# Recognizing a helical face of ribosomal protein uL22 with a nanobody

A surface that mixes hydrocarbon with charge poses a double problem: a binder must cover the nonpolar groups while replacing the hydrogen bonds that polar neighbors lose as water departs. The site here, formed by helices and an adjoining loop, is such a surface. It belongs to large ribosomal subunit protein uL22 from the Bacteroidota/Chlorobiota group.

Target sequence: MQARAVRRHIRSSPLKMRRVINLVRDRSVPEAVAILDYMPQKVTGVVEKTIRSAVYNLMDQHDERFDEGALKLKEIRADEGPTFQRHQARARGRAAPIRKRTTHLKVVVAVEEEAPEEAAA

Starting nanobody: QVQLQESGGGLVQAGGSLRLSCATSTHSVLIQGMAWFRQAPGKEREFVAVLIWKDGSTDYANSVKNRFTISRDNAKNTVYLQMNSLKPEDTAVYYCAALYPPSDYRDPENYRNWGQGTQVTVSS

The two are predicted to dock like this:
């Protein structure tokens, strides 16, 4: 039982995003959310919201109850999105082009536990 | 899975007060708030109040504004609905519901996790 959420065109670099997602990679969802909630930065907020969206999608797609402690981050990736450039200032501005990097964030949450069906009485 | 337990319902005369409680069975970092809904016989479940954890903001249905107050006990993961100046029209089963994303808290269809309900009866 799993679900995903994707957020595209995040106005942050993939390098900065990867630093955050590496803190929570392979953790349970409750642990990940707790870690990110202690770090109220722009990037951590986006990661947390995306994780929560994946959990909502799981709940929406499945009517069955699950133990929140059994939720884990099965996959969390930051891929490079388009890079935007600002136009140079007028001739007197001569500043180097400003690059605005973007990131696509993908999160997959899964219930780790498979019910053992040994069927013992 | 977090279970919700309402308590505090009962019979009260018009003009009286009741305090409902909604307790969670365990801690949950995934819940972002708590809402109260009510359902009178033959009617649809209607929004009453909400409390959002992060900023402490609240919202109320117009029919209960200034009479009902939602609050939270930080230490006990319990949310309360203080109901003052009760009217016969307030007679209903009251449900608490755990708020997960999305943020449209007035629509009962956006909730997956409900308590069993507690009966409030206001006699004239």
């Amino acid at each position: 039982m799993q679900a995903r959420a994707v957020r595209r065109h995040i106005r942050s670099s993939p390098l900065k995003m990867r630093r955050v997602i590496n803190l929570v990679r392979d953790r349970s969802v409750p642990e990940a959310v707790a870690i990110l909630d202690y770090m109220p930065q722009k990037v951590t907020g986006v990661v947390e919201k995306t994780i929560r969206s994946a959990v909502y999608n799981l709940m929406d797609q499945h009517d069955e109850r699950f133990d929140e402690g059994a939720l884990k981050l099965k996959e969390i990736r930051a891929d490079e999105g388009p890079t935007f450039q600002r136009h140079q200032a007028r001739a007197r501005g001569r500043a180097a082009p400003i690059r605005k990097r973007t990131t696509h964030l993908k999160v997959v949450v899964a219930v780790e536990e498979e019910a053992p069906e040994e069927a013992a009485a | 899975q977090v279970q919700l337990q309402e308590s505090g319902g009962g019979l009260v005369q018009a003009g009286g007060s009741l305090r409902l409680s909604c307790a969670t069975s365990t801690h949950s970092v995934l819940i972002q708030g708590m809402a109260w809904f009510r359902q009178a016989p033959g009617k649809e479940r209607e929004f009453v109040a909400v409390l959002i954890w992060k900023d402490g903001s609240t919202d109320y249905a117009n029919s209960v504004k200034n009479r009902f107050t939602i609050s939270r006990d930080n230490a006990k993961n319990t949310v309360y609905l203080q109901m003052n100046s009760l009217k016969p029209e307030d007679t209903a089963v009251y449900y608490c519901a755990a708020l997960y994303p999305p943020s449209d808290y007035r629509d009962p269809e956006n909730y997956r996790n409900w308590g069993q309900g507690t009966q409030v009866t206001v006699s004239s």

Numbering runs sequentially along each chain and follows no antibody scheme. Initially, the nanobody's CDR1 loop meets target Val29, Pro30 and Val33, its CDR3 loop meets target Tyr56, Met59 and Asp60, and both reach target Arg52 and Glu68.

Each candidate is made by editing the parent, the best nanobody so far, and is compared with it. All structures and binding outcomes are computational predictions, and none has been measured.

## 1. Pro101Tyr

Pro101 in the binder's CDR3 rests against target Arg52. With tyrosine here, the modelled interface improves, and the candidate becomes the parent. Tyr101 keeps that contact and also reaches target Ser53 and Tyr56, so the larger ring probably helps by covering more of the helix.

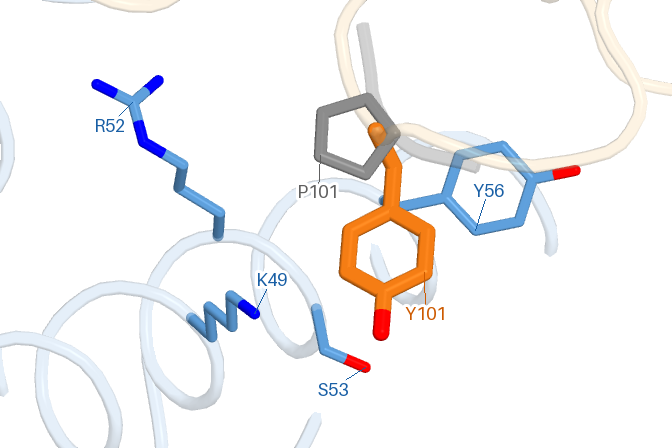
Pro101Tyr, with the old side chain gray, the new one orange, and target Lys49, Arg52, Ser53 and Tyr56 blue. The close-ups each come from a single predicted structure, whose polar contacts are dashed; the description keeps to bonds found in a majority of the models.

## 2. Ser28Ala

In CDR1, Ser28 forms a hydrogen bond with target Glu68. The alanine candidate scores far below the parent and is set aside. Ala28 only grazes the glutamate, and binder Tyr100 also loses its hold on it. New backbone hydrogen bonds from binder Val29 and Leu30 to the same residue apparently cannot replace the serine hydroxyl.

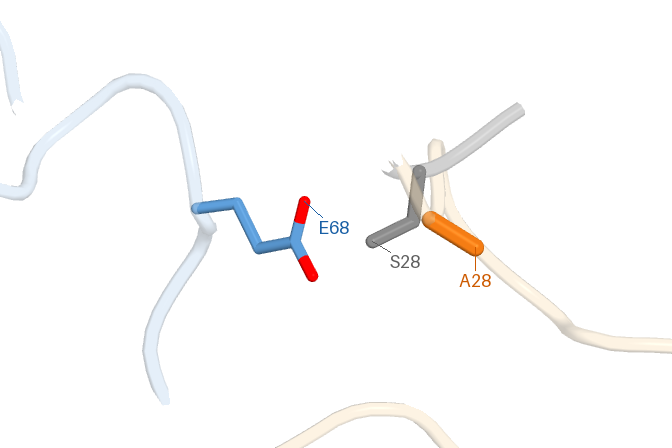
Ser28Ala beside target Glu68.

## 3. Leu30Gln + Arg112Gln

Leu30 in CDR1 touches target Val33 and Glu68, and its backbone hydrogen-bonds to target Arg52. Arg112 in CDR3 lies against target Met59 and forms a salt bridge with target Asp60. Replacing both brings a large predicted loss, and the parent stays. The complex cannot be modelled reliably. Losing either nonpolar contact or charge could matter, and this candidate cannot separate them.

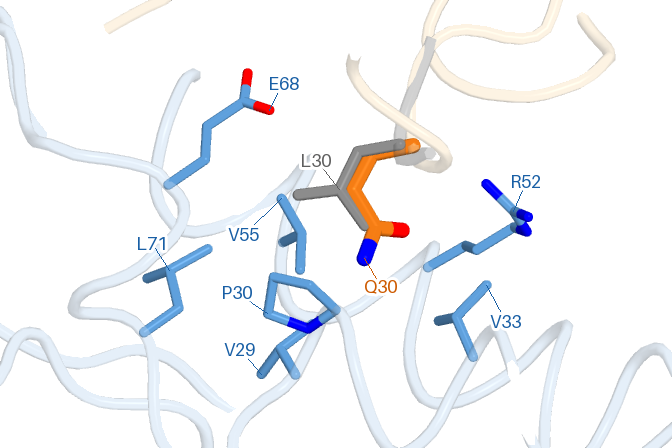
Leu30Gln laid onto the parent's pose, among target Val29, Pro30, Val33, Arg52 and Glu68.

## 4. Ser28Tyr

This edit exchanges the binder serine that hydrogen-bonds to target Glu68 for another hydroxyl-bearing residue. The modelled interface deteriorates sharply, and serine is retained. No dependable binding geometry emerges. A hydroxyl alone seems insufficient, perhaps because tyrosine carries it too far from the backbone.

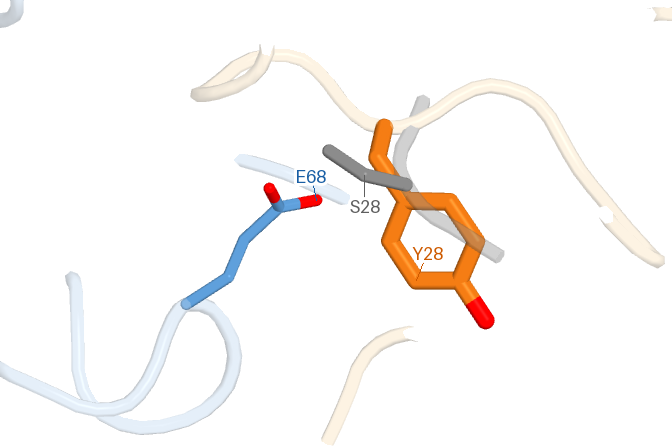
Ser28Tyr with target Glu68.

## 5. Asn113Phe

Asn113, at the end of CDR3, hydrogen-bonds to Arg65 in the target's loop. Phenylalanine scores far below the parent and is dropped. The nanobody's placement becomes uncertain, but a plausible cause is that a phenyl ring offers arginine no oxygen to bond with.

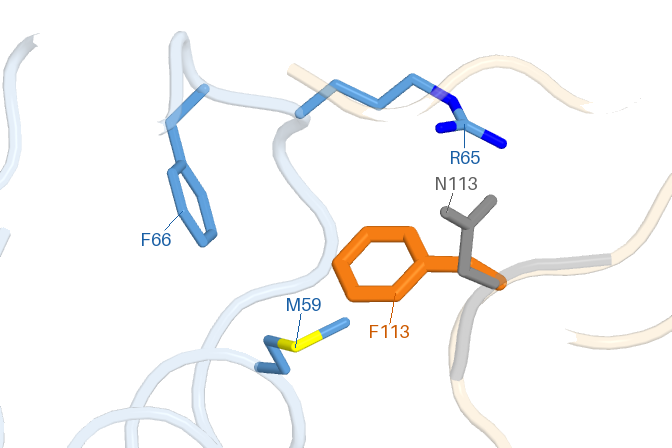
Asn113Phe superimposed on the parent's pose, near target Met59, Arg65 and Phe66.

## 6. Gln32Tyr

Gln32 in CDR1 lies against target Arg52. Tyrosine gives a predicted gain and is carried forward. It touches the same arginine, whose flat, charged end may favor an aromatic neighbor. Contacts gained elsewhere may contribute too: binder Gln1 hydrogen-bonds to the backbone of target Phe66, the backbone of binder Val2 bonds to target Glu68, and binder Leu30 meets target Pro30.

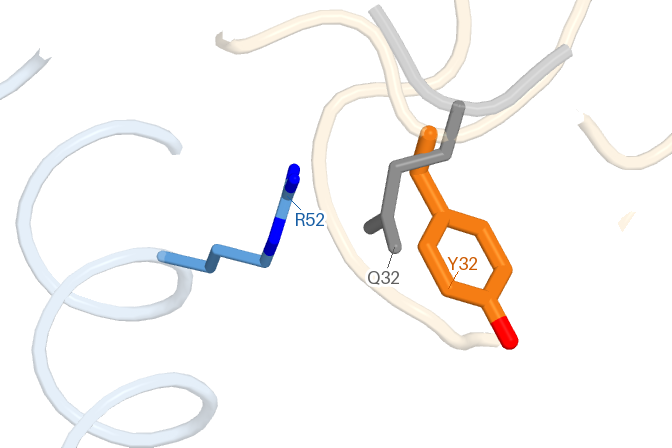
Gln32Tyr next to target Arg52.

## 7. Arg112Leu

Binder Arg112 now contacts target Tyr56, Met59 and Asp60, with a hydrogen bond to the tyrosine and a salt bridge to the aspartate. The leucine candidate scores about level with the parent, which is kept. Leu112 touches the same residues without either polar bond, suggesting that the hydrocarbon part of the side chain does much of the work.

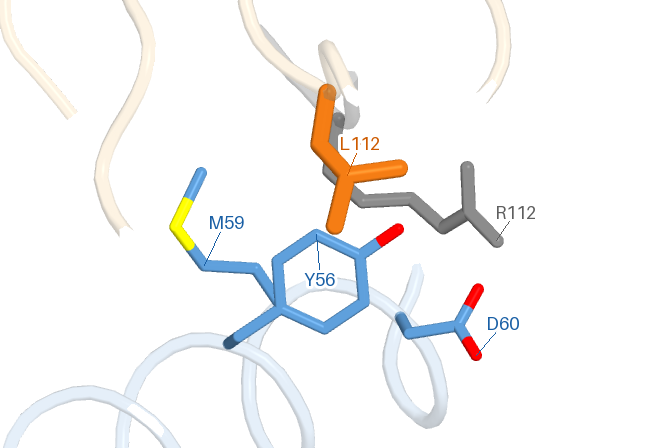
Arg112Leu with target Tyr56, Met59 and Asp60.

## 8. Tyr105Thr

Tyr105 in CDR3 has no persistent contact with the target. Threonine produces a predicted loss and is not adopted. It has no persistent contact either, yet binder Gln1 and Val2 lose hydrogen bonds to target Phe66 and Glu68. Local contacts do not explain this; the ring may support the loop's shape.

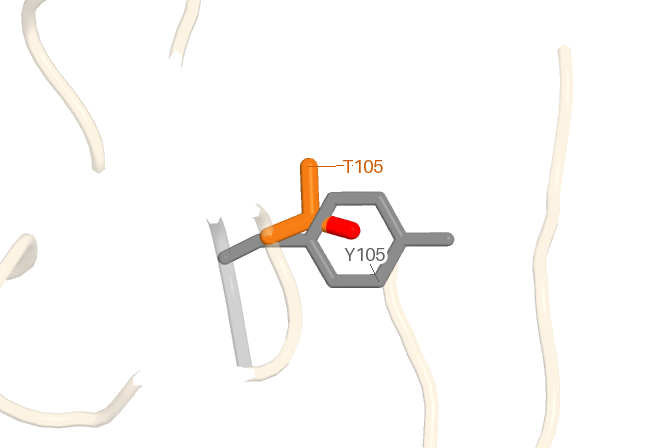
Tyr105Thr, with no target residue near enough to draw.

## 9. Tyr32Asp + Tyr101Gly

Binder Tyr32 leans on target Arg52, while binder Tyr101 covers target Lys49, Arg52 and Ser53. With both edits the modelled interface deteriorates greatly, so the tyrosines stay. Asp32 gains a salt bridge to target Arg52 and a hydrogen bond to target Tyr56, which Gly101 only brushes. The new polar bonds apparently fail to offset lost aromatic surface or a looser loop, though neither edit can be blamed alone.

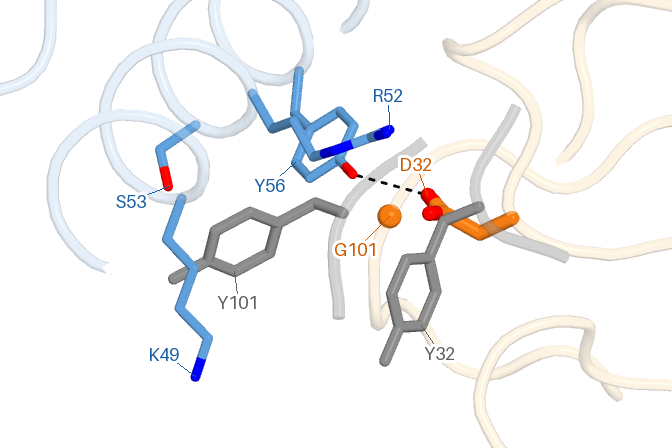
Tyr32Asp + Tyr101Gly around target Lys49, Arg52, Ser53 and Tyr56.

## 10. Ile31Gln

Ile31 in CDR1 makes only glancing contact with target Arg52. The glutamine candidate scores far below the parent and is discarded. Gln31 finds no lasting partner on the target, and binder Val2 loses its backbone bond to target Glu68. These changes hardly explain so large an effect, but isoleucine may brace CDR1 from within.

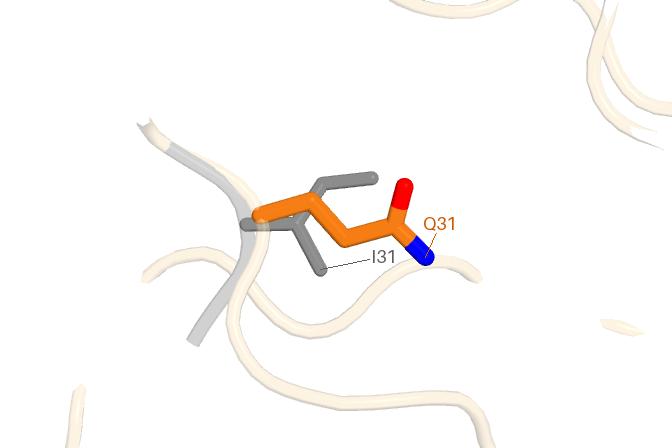
Ile31Gln, with no target residue within drawing distance.

## 11. Leu30Tyr

Binder Leu30 sits among target Val29, Pro30, Val33 and Glu68, its backbone bonded to target Arg52. A large predicted loss follows the change to tyrosine, leaving the parent in place. The model settles on no reliable arrangement, possibly because a long, rigid ring cannot fit where branched leucine does.

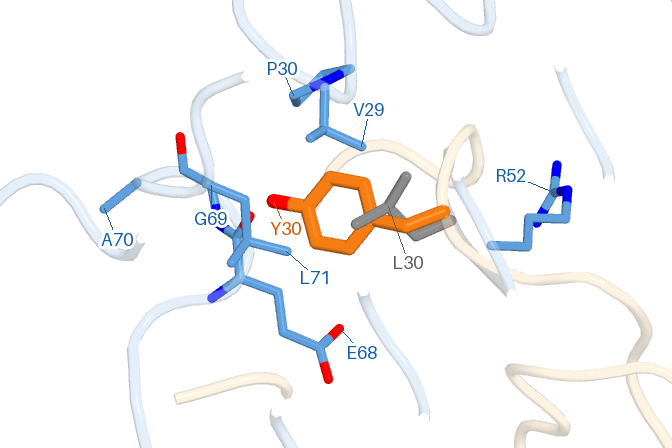
Leu30Tyr with target residues including Val29, Pro30, Arg52, Glu68 and Leu71.

## 12. Tyr101Asn

Tyr101 in CDR3 spans target Lys49, Arg52 and Ser53. Asparagine scores below the parent and is not kept. It touches target Arg52 and Tyr56 but no longer Lys49 or Ser53. As with the original proline, a smaller side chain seems to cover this helix less well.

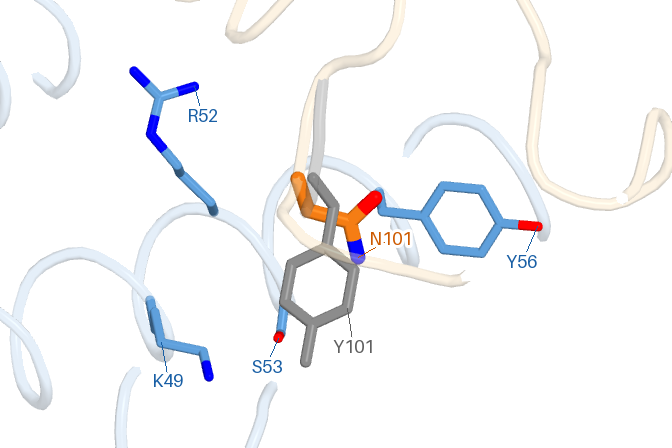
Tyr101Asn alongside target Lys49, Arg52, Ser53 and Tyr56.

## 13. Tyr100Trp + Asn110Tyr

In CDR3, Tyr100 contacts target Met59 and Glu68, hydrogen-bonding to that glutamate and, through its backbone, to target Arg52. Binder Asn110 just skims target Tyr56. Together the edits cause a large predicted loss, and neither is retained. Trp100 preserves the methionine and arginine contacts but loses the glutamate, while Tyr110 remains peripheral. The binder's N-terminus also loses contacts. Removal of the Tyr100 hydroxyl is a plausible cause, although the pairing leaves this unresolved.

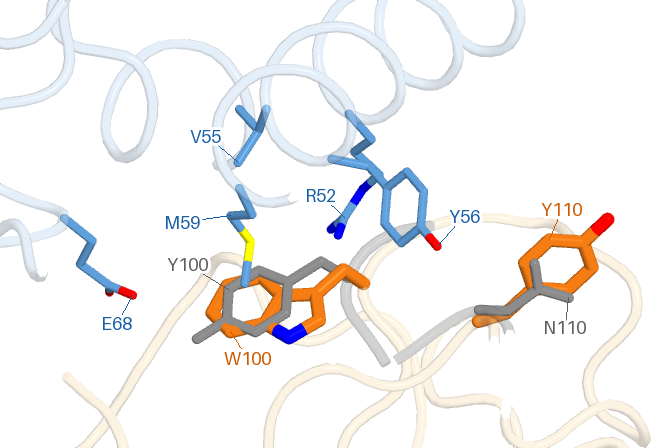
Tyr100Trp + Asn110Tyr with target Arg52, Val55, Tyr56, Met59 and Glu68.

## 14. Leu30Met

Methionine replaces the CDR1 leucine lodged against target Val29, Pro30, Val33 and Glu68. The modelled interface deteriorates, and leucine stays. Met30 keeps all those contacts and even adds target Val55, so contacts alone do not explain the result. A flexible, unbranched chain may fit less snugly or cost more to immobilize.

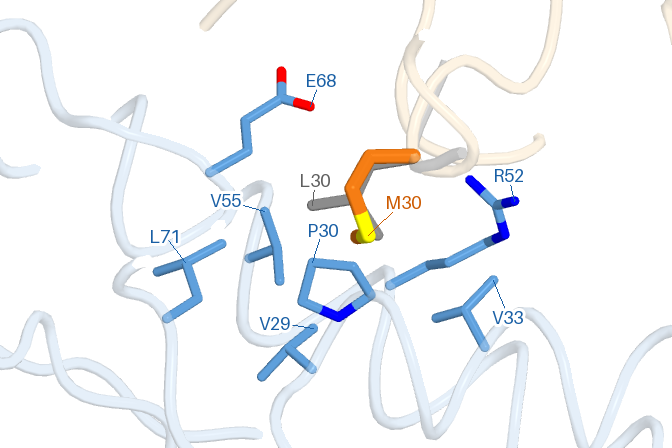
Leu30Met among target Val29, Pro30, Val33, Val55 and Glu68.

## 15. Ser28Arg

Here arginine takes the place of the binder serine bonded to target Glu68. The candidate scores far below the parent and goes no further. Despite its complementary charge, Arg28 makes no stable target contact. As alanine and tyrosine also suggest, this position probably needs a hydrogen-bond donor of short reach.

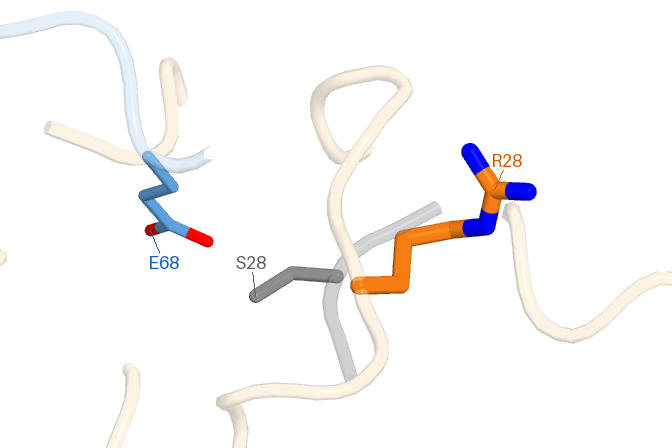
Ser28Arg shown with target Glu68.

## 16. Leu30Glu

Binder Leu30, which touches target Val29, Pro30, Val33 and Glu68, becomes glutamate. The predicted loss is large, and the parent stands. No trustworthy docking arrangement results. A carboxylate would probably be costly to bury among nonpolar groups, and target Glu68 could repel it.

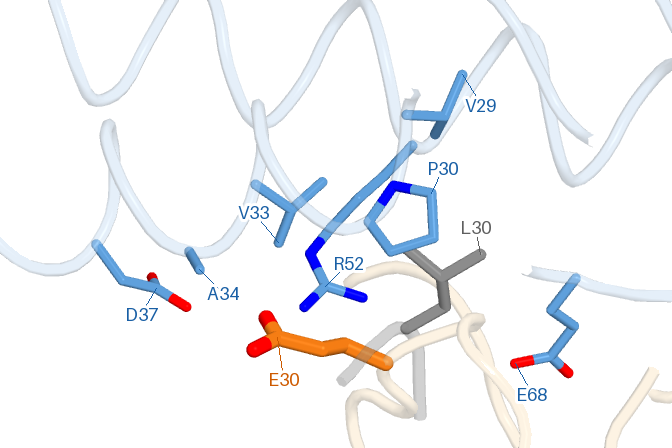
Leu30Glu placed on the parent's pose, near target Val29, Pro30, Val33, Asp37 and Glu68.

## 17. Asn110Arg

Asn110 in CDR3 scarcely reaches target Tyr56. With arginine the candidate scores below the parent and is set aside. Arg110 lies more fully against that ring, but binder Glu109 loses its backbone hydrogen bond to it, and binder Pro102 leaves target Lys49. The added contact may come at its neighbors' expense.

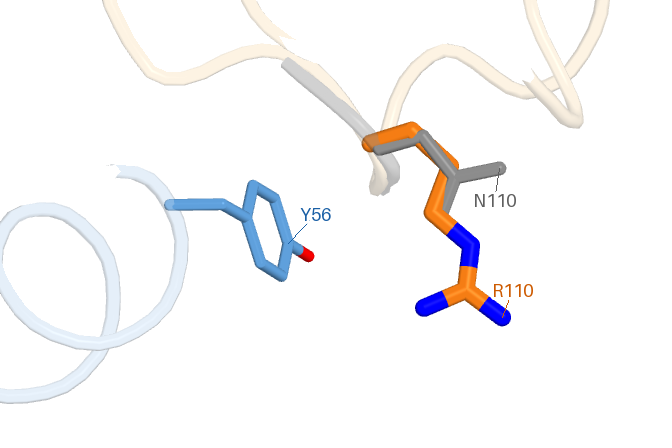
Asn110Arg beside target Tyr56.

## 18. Trp53His + Arg112Lys

Trp53 in CDR2 has no sustained target contact, whereas binder Arg112 engages target Tyr56, Met59 and Asp60. The modelled interface improves, and both edits are carried forward. His53 likewise has no steady target partner. Lys112 keeps the same neighbors and the salt bridge to target Asp60, but not the hydrogen bond to target Tyr56. The contacts give no clear reason for the gain, and neither edit can take sole credit.

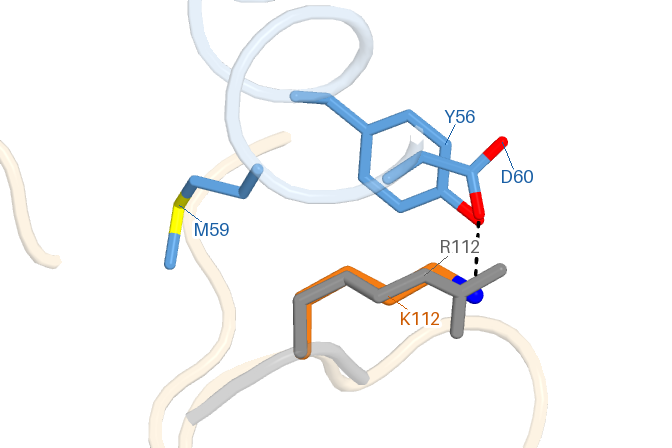
Arg112Lys with target Tyr56, Met59 and Asp60.

## What the target wants from a binder

The best design overall is candidate 18, which carries Gln32Tyr + Trp53His + Pro101Tyr + Arg112Lys. It scores far above the starting nanobody, and its interface is predicted with confidence.

Final sequence: QVQLQESGGGLVQAGGSLRLSCATSTHSVLIYGMAWFRQAPGKEREFVAVLIHKDGSTDYANSVKNRFTISRDNAKNTVYLQMNSLKPEDTAVYYCAALYYPSDYRDPENYKNWGQGTQVTVSS

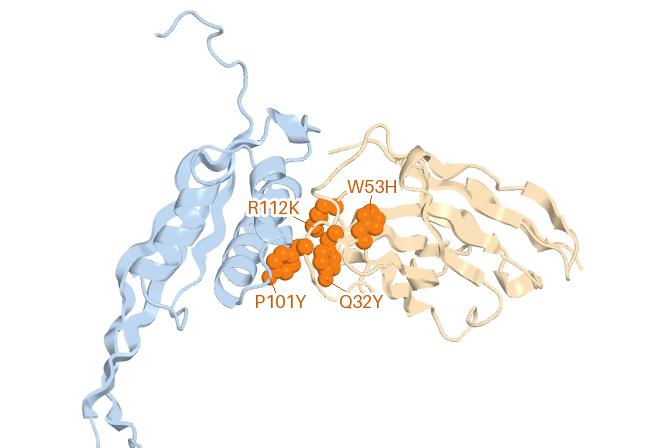
The whole final complex, with the target pale blue, the binder pale orange, and side chains that differ from the start as orange spheres.

In CDR1, the predictions favor a close match of size and chemistry. Binder position 28 prefers serine, a short donor to target Glu68, over alanine, tyrosine or arginine. Position 30 prefers leucine against the target's nonpolar Val29, Pro30 and Val33. Even methionine falls short there, and tyrosine and glutamate fare much worse.

Around target Arg52, the predictions favor tyrosines at binder positions 32 and 101. They also support keeping binder Tyr100 and Asn113, which hydrogen-bond to target Glu68 and Arg65 respectively, though Tyr100 is tested only in a paired edit. The nanobody's N-terminus adds further bonds to this region. Binder position 112 is more permissive and appears mainly to need a side chain that can lie across target Tyr56, Met59 and Asp60, with charge optional.

The predictions discourage trading the interface tyrosines for small residues, or assuming that an added contact or salt bridge means a gain. They also favor leaving binder Ile31 and Tyr105 in place, since residues with little or no target contact may still hold the binding loops in shape.